# Tuning a helical minibinder against a dioxygenase beta subunit

The binder covers a helical surface on the beta subunit of an aromatic-ring-hydroxylating dioxygenase from Pseudomonadota. The patch is largely polar, with arginines, glutamines, a histidine and acidic side chains set among a few hydrophobic ones. The binder has 64 residues and three helices.

Target sequence: MDELKALIELEADLLDRGDLLEWVELYAEEATYWVPIDEHADPEVDSSIIYDNRQRLVMRVDQIVHQNRVAQQPASETWRMISNLKLSEEGGRLRARYKMLLAEARRGDWRQNGLDETRLYPAWVELEAAPKDGQLRIVSKKIVLLGRHRPFTGLSFII

Starting binder sequence: SEEIERLERLLERNKELKKEVEENPSEEVKEEYDRVYEIIMSMLYRFDDEGNKEALNLFVKFHL

All structures and binding effects described here come from a prediction model, and none from a laboratory test.

The binder's first helix meets target R69. Its second runs along the target from V70 and H66, past Q63, D62 and M59, to R56. Its third helix and tail lie over target Q55, D62 and L21. Every substitution is in the binder, and each candidate is built on and compared with the current lead, initially the starting design.

## The central helix and its neighbour

The first candidate combines Y37H and K53Q. Binder Y37 packs against target D62, Q63 and H66, and hydrogen-bonds to D62 and to the backbone of D62 and Q63. Binder K53 has no steady contact. In the presence of these substitutions, predicted binding appears enhanced.

H37 keeps a hydrogen bond to target D62 and the packing on Q63 and H66, while Q53 gains a hydrogen bond to target Q55. The third helix engages more broadly, with binder N57 and V60 reaching target Q55 and binder F59 reaching V58, although binder Y45 and D49 lose touch with target R56. The smaller ring may let the helices settle closer, and glutamine may suit Q55, but the two effects cannot be separated. This candidate becomes the current lead.

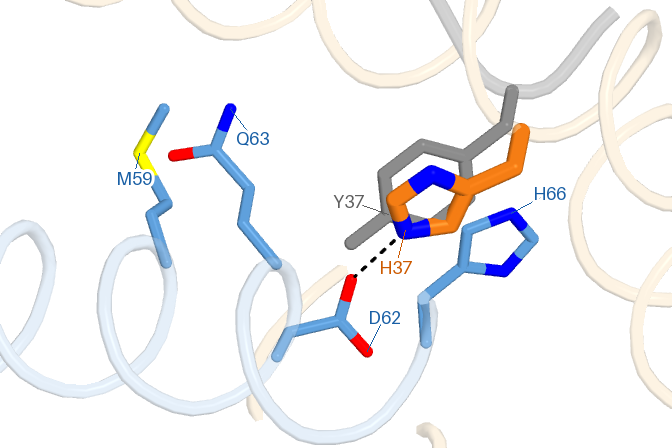
Y37H beside target M59, D62, Q63 and H66, with the old side chain gray, the new one orange and target residues blue. Dashes in these pictures mark polar contacts in a single prediction; the text follows the consensus of the predictions, so the two can differ.

Next come S26T, in the loop before the second helix, and H63K, at the end of the third. Neither original residue touches the target consistently. For this variant, the predicted strength of binding grows.

T26 still makes no steady contact, but K63 packs against target D62 and forms a salt bridge with it. A long, positively charged side chain complements that carboxylate and is the likelier source of the gain. Both substitutions are carried forward.

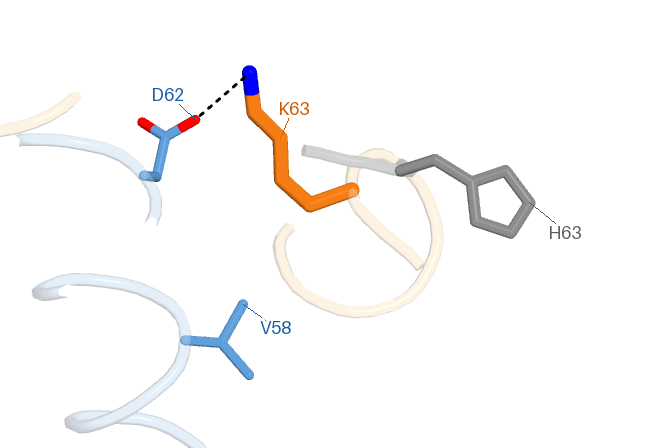
H63K with target V58 and D62.

## Around target R69 and H66

The following candidate pairs K18V with E27P. Binder K18 rests against target R69, placing two positive charges together, while E27 has no steady contact. The computed outcome is a much more stable complex.

V18 keeps the packing on R69 without the like charge, which plausibly removes a repulsion. P27 makes no steady contact, though proline can suit the start of a helix. Binder Y33 gains hydrogen bonding to target H66 and binder L64 gains packing on L21, while binder Y45 stops packing on Q63. This becomes the current lead.

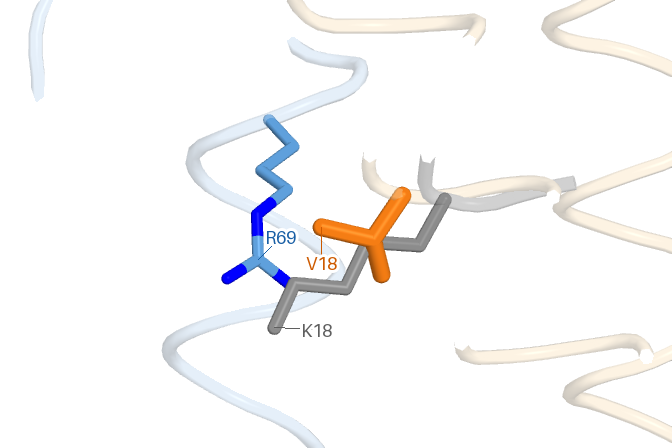
K18V next to target R69.

P27E and V29I alter two binder residues with no steady target contact. From what the model says, they likely have little effect on binding.

Neither new side chain engages the target, and binder L64 loses its packing on target L21. Since glutamate returns to position 27 at no apparent cost, K18V probably supplied most of the preceding gain, unless V29I compensates. The current lead stays, with P27 and V29.

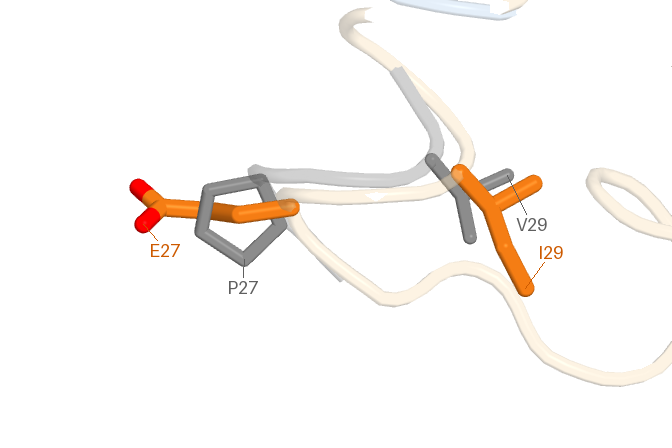
P27E and V29I, with no target residue near enough to be drawn.

Y33E and H37Q replace two rings on the second helix. Binder Y33 hydrogen-bonds to target H66 and R69 and packs against both and V70. Binder H37 bonds to target D62 and lies against Q63 and H66. With these substitutions present, predicted binding appears greatly diminished.

The model cannot place this binder reliably, so no new contacts can be read. Flexible polar side chains probably fail to replace the broad surfaces that the rings offer target H66. The candidate is dropped.

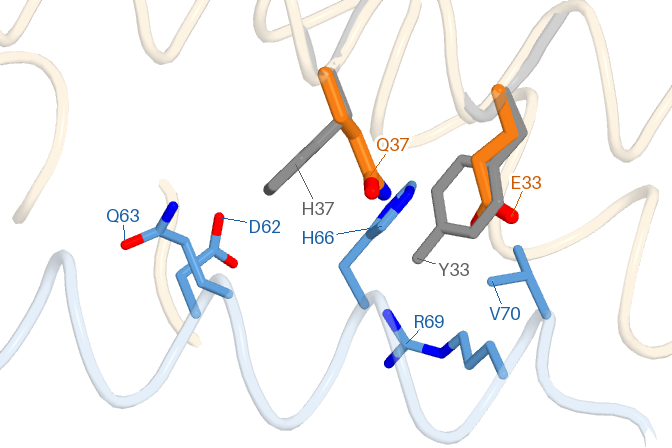
Y33E and H37Q laid onto the earlier design's pose, with target D62, Q63, H66, R69 and V70.

## Charged contacts and the binder's tail

The next substitutions are E22D and K63L. Binder E22 forms a salt bridge with target R69, and binder K63 forms one with D62 while packing on V58 and D62. The modelled strength of binding shrinks for this variant.

The shorter D22 still pairs with R69. L63 packs on target L21 and D62 but has no charge to offer, and binder M41 loses contact with D62. The missing salt bridge is the more evident explanation, though E22D may contribute. Neither is kept.

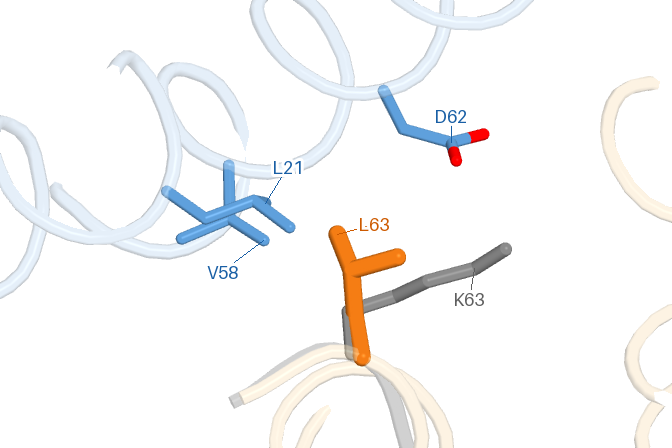
K63L among target L21, V58 and D62.

L44F and K63F introduce two aromatic rings. Binder L44 packs on target M59, and K63 is the charged partner of target D62. The predicted outcome is a strongly destabilized complex.

F44 touches target R56 and M59, and F63 touches M59 and D62, without a salt bridge. Neighbouring contacts reshuffle: binder M41 moves from target D62 to M59, Y45 leaves M59, and L64 takes over from F59 on target V58. The rings may crowd the area around M59, and D62 again lacks a countercharge. The current lead is unchanged.

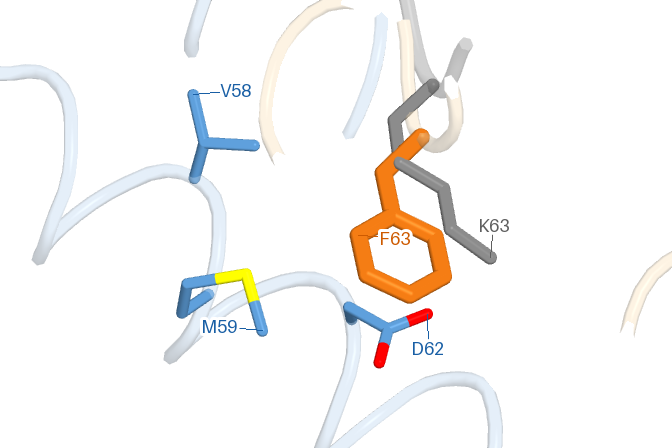
K63F with target V58, M59 and D62.

Another candidate carries K30E and L64Y. Binder K30 lies against target V70, and the terminal L64 sits on target L21, V24 and E25. According to the model, the pair likely diminishes binding severely.

No dependable pose emerges. Tyrosine may be too bulky for the leucine's site, or the shorter, oppositely charged glutamate may serve poorly beside V70. Either could be responsible, and both are discarded.

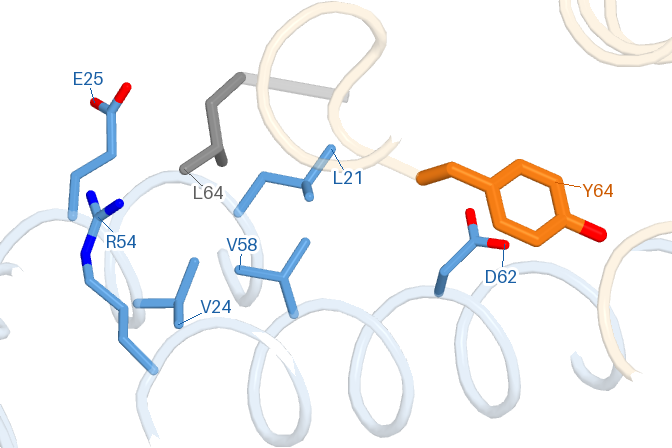
L64Y laid onto the earlier design's pose, with target L21, V24, E25, R54, V58 and D62.

D48S and N57Q act on neighbouring target residues. Binder D48 packs against target R56 and forms a salt bridge with it, while binder N57 hydrogen-bonds to target Q55. In their presence, computed binding appears much weaker.

The position of the binder becomes uncertain. Serine cannot balance the arginine's charge, and the extra length of glutamine may misalign the bond to Q55. The candidate is set aside.

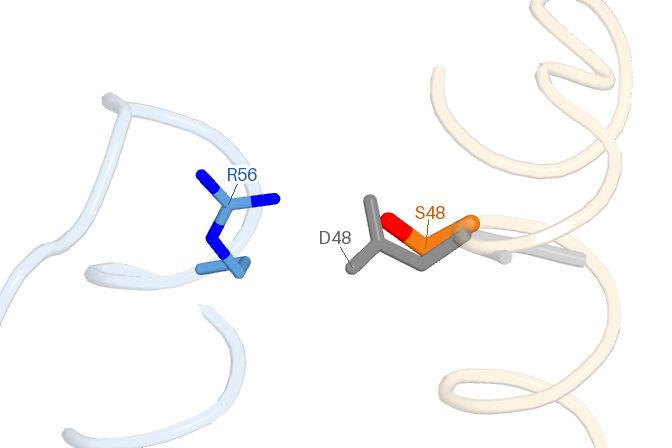
D48S laid onto the earlier design's pose, beside target R56.

## The face against target H66 and V70

Y33K comes together with D34N. Binder Y33 spans target H66, R69 and V70, and D34 hydrogen-bonds to H66. For this variant, the expected strength of binding falls.

Both new residues bond to H66 and pack on V70, and K33 also packs on H66, but position 33 no longer touches R69. Binder L64 gains a backbone hydrogen bond to R69, while the salt bridges from binder E22 to R69 and from K63 to D62 disappear. A lysine near the arginine may bring back charge repulsion and disturb the wider fit. The current lead stands.

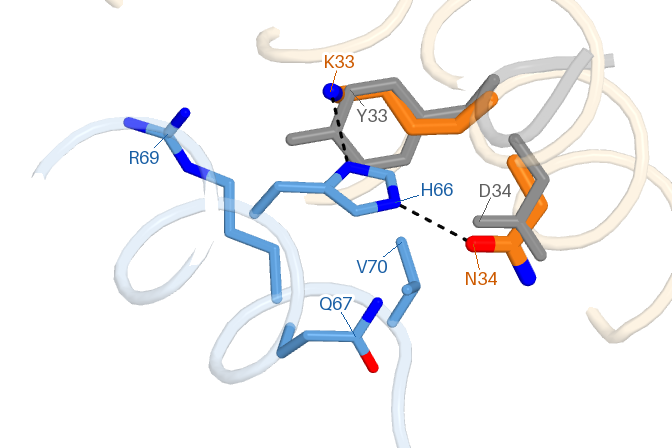
Y33K and D34N with target H66, Q67, R69 and V70.

In the next candidate, V18D replaces the valine packed against target R69, and D34Y replaces the aspartate bonded to target H66. The modelled outcome is a heavily destabilized complex.

The prediction settles on no reliable arrangement. Aspartate might seem a natural partner for R69, but it gives up the valine's nonpolar surface, and tyrosine adds considerable bulk beside H66. Neither is retained.

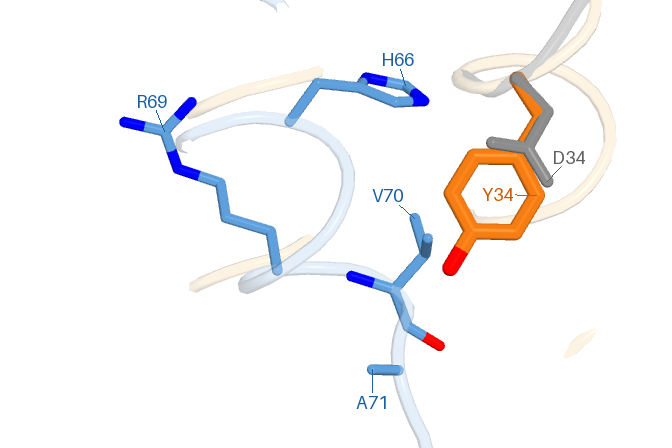
D34Y laid onto the earlier design's pose, with target H66, R69, V70 and A71.

V18S with D34Y changes the same two contacts, to target R69 and H66. The model indicates that this likely reduces binding sharply.

The binder shifts on the target. S18 hydrogen-bonds to R69, including through the backbone, and Y34 packs on H66 and V70. However, binder Y33 loses its hydrogen bonds to H66 and R69, and binder M41 leaves D62. The new ring may displace Y33, making D34Y a suspect in both candidates, but both also remove V18. This one is dropped too.

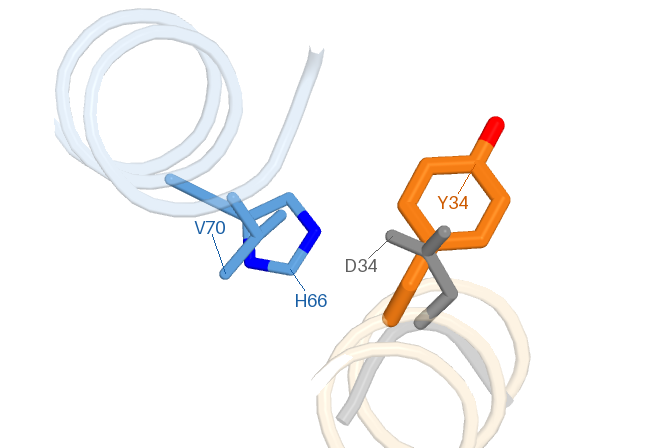
D34Y beside target H66 and V70.

Y33F and L56F follow. Binder Y33 offers both a ring and a hydroxyl around target H66, R69 and V70, while binder L56 packs on target Q55. With these substitutions, predicted binding appears diminished.

F33 preserves the packing but loses the hydrogen bonds, and F56 touches target Q55 and V58. Binder Y45 and D49 regain target R56, and D48 reaches Q55. Meanwhile, binder E22 loses its salt bridge to R69, M41 its packing on D62 and Y45 its bond to Q63. The hydroxyl probably helps anchor the R69 end, although the larger F56 could also tilt the binder. The current lead remains.

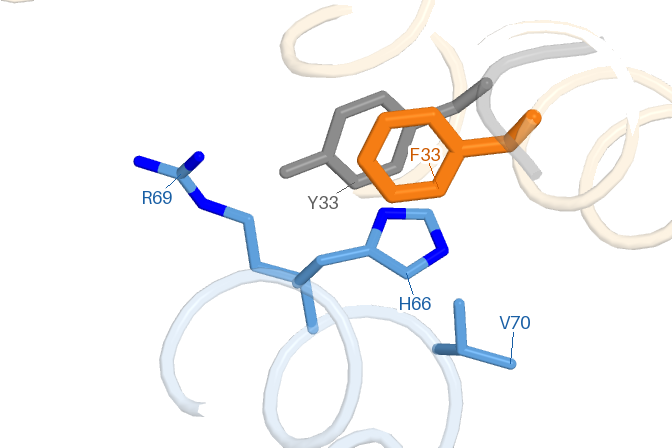
Y33F with target H66, R69 and V70.

## From target Q63 to Q55

M41F and L56G enlarge one side chain and remove another. Binder M41 packs on target D62 and Q63, and binder L56 on target Q55. The computed strength of binding shrinks drastically for this variant.

No trustworthy pose is available to inspect. A rigid ring may not fit where methionine can bend, and glycine both removes packing and tends to weaken helices. The pair is not kept.

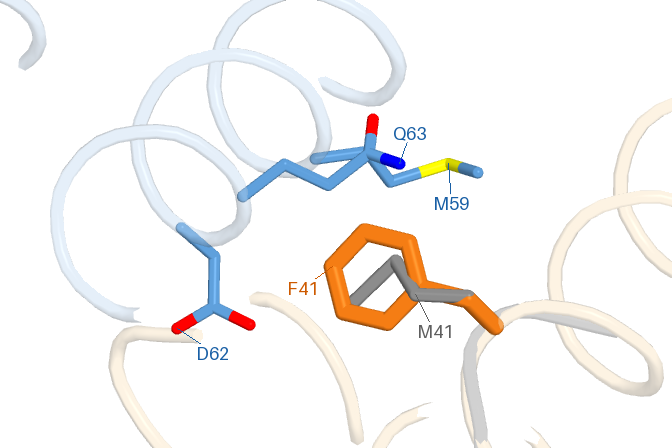
M41F laid onto the earlier design's pose, with target M59, D62 and Q63.

H37Y restores the starting tyrosine, alongside Q53E. Binder H37 bonds to target D62 and packs on Q63 and H66, while binder Q53 bonds to target Q55. The predicted outcome is a far less stable complex.

The model gives no clear placement. Tyrosine was accommodated in the starting design, so it may conflict with the later substitutions, or Q53E may be at fault, since glutamate adds charge and cannot donate a hydrogen bond. The current lead keeps H37 and Q53.

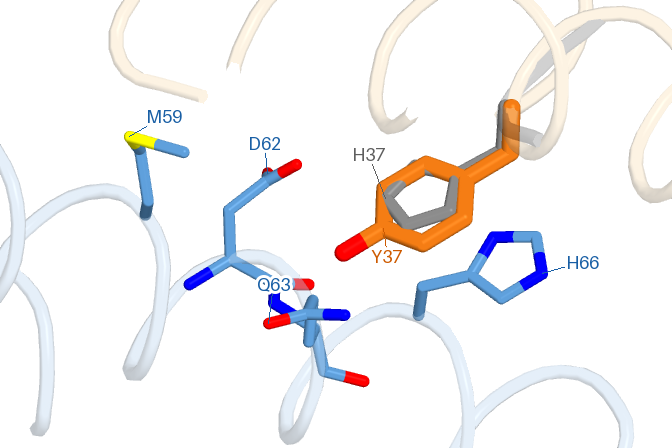
H37Y laid onto the earlier design's pose, with target M59, D62, Q63 and H66.

H37Q and D48N put amides in place of the histidine contacting target D62, Q63 and H66 and the aspartate paired with target R56. From what the model says, they likely weaken binding greatly.

Again the pose is unresolved. Asparagine keeps the size of aspartate but loses its charge, and glutamine lacks the histidine's ring. Both losses echo earlier candidates, though neither is tested alone. The candidate is discarded.

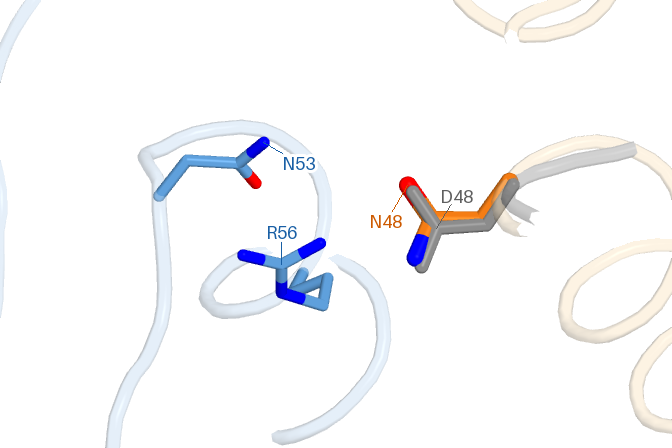
D48N laid onto the earlier design's pose, with target N53 and R56.

## What this surface asks of a binder

The best design overall is the third candidate, carrying K18V, S26T, E27P, Y37H, K53Q and H63K. It is predicted to bind far better than the starting design, with a confidently modelled interface.

Final binder sequence: SEEIERLERLLERNKELVKEVEENPTPEVKEEYDRVHEIIMSMLYRFDDEGNQEALNLFVKFKL

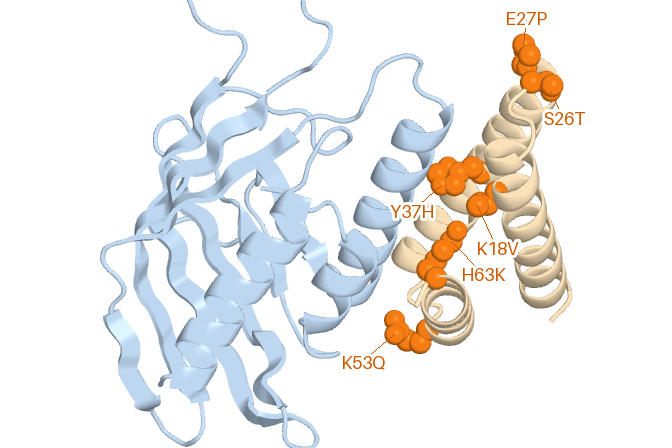
The final complex, with the target pale blue, the binder pale orange and side chains that differ from the start as orange spheres.

Because substitutions come in pairs, individual preferences remain inferences. Around target H66, R69 and V70, the predictions favor a small hydrophobic residue at binder position 18, an acid at 22, and tyrosine at 33 for both its ring and its hydroxyl. K30 covers target V70, and a compact aspartate at 34 bonds to H66.

In the middle, they favor histidine at binder 37 and lysine at 63 as partners for target D62, with M41, L44, Y45 and F59 packing around target M59, D62 and Q63. Toward the other end, they favor a negative charge at binder 48 for target R56, neutral amides at 53 and 57 for Q55, and aliphatic packing from L56, V60 and L64. Binder positions 26, 27 and 29 make no steady contact and appear more permissive.

The predictions argue against a positive charge beside target R69, removing the charged partners of D62 and R56, and adding aromatic bulk at binder positions 34, 41, 44, 56, 63 or 64. This surface appears to favor matched charges and side chains that fit closely without displacing their neighbours.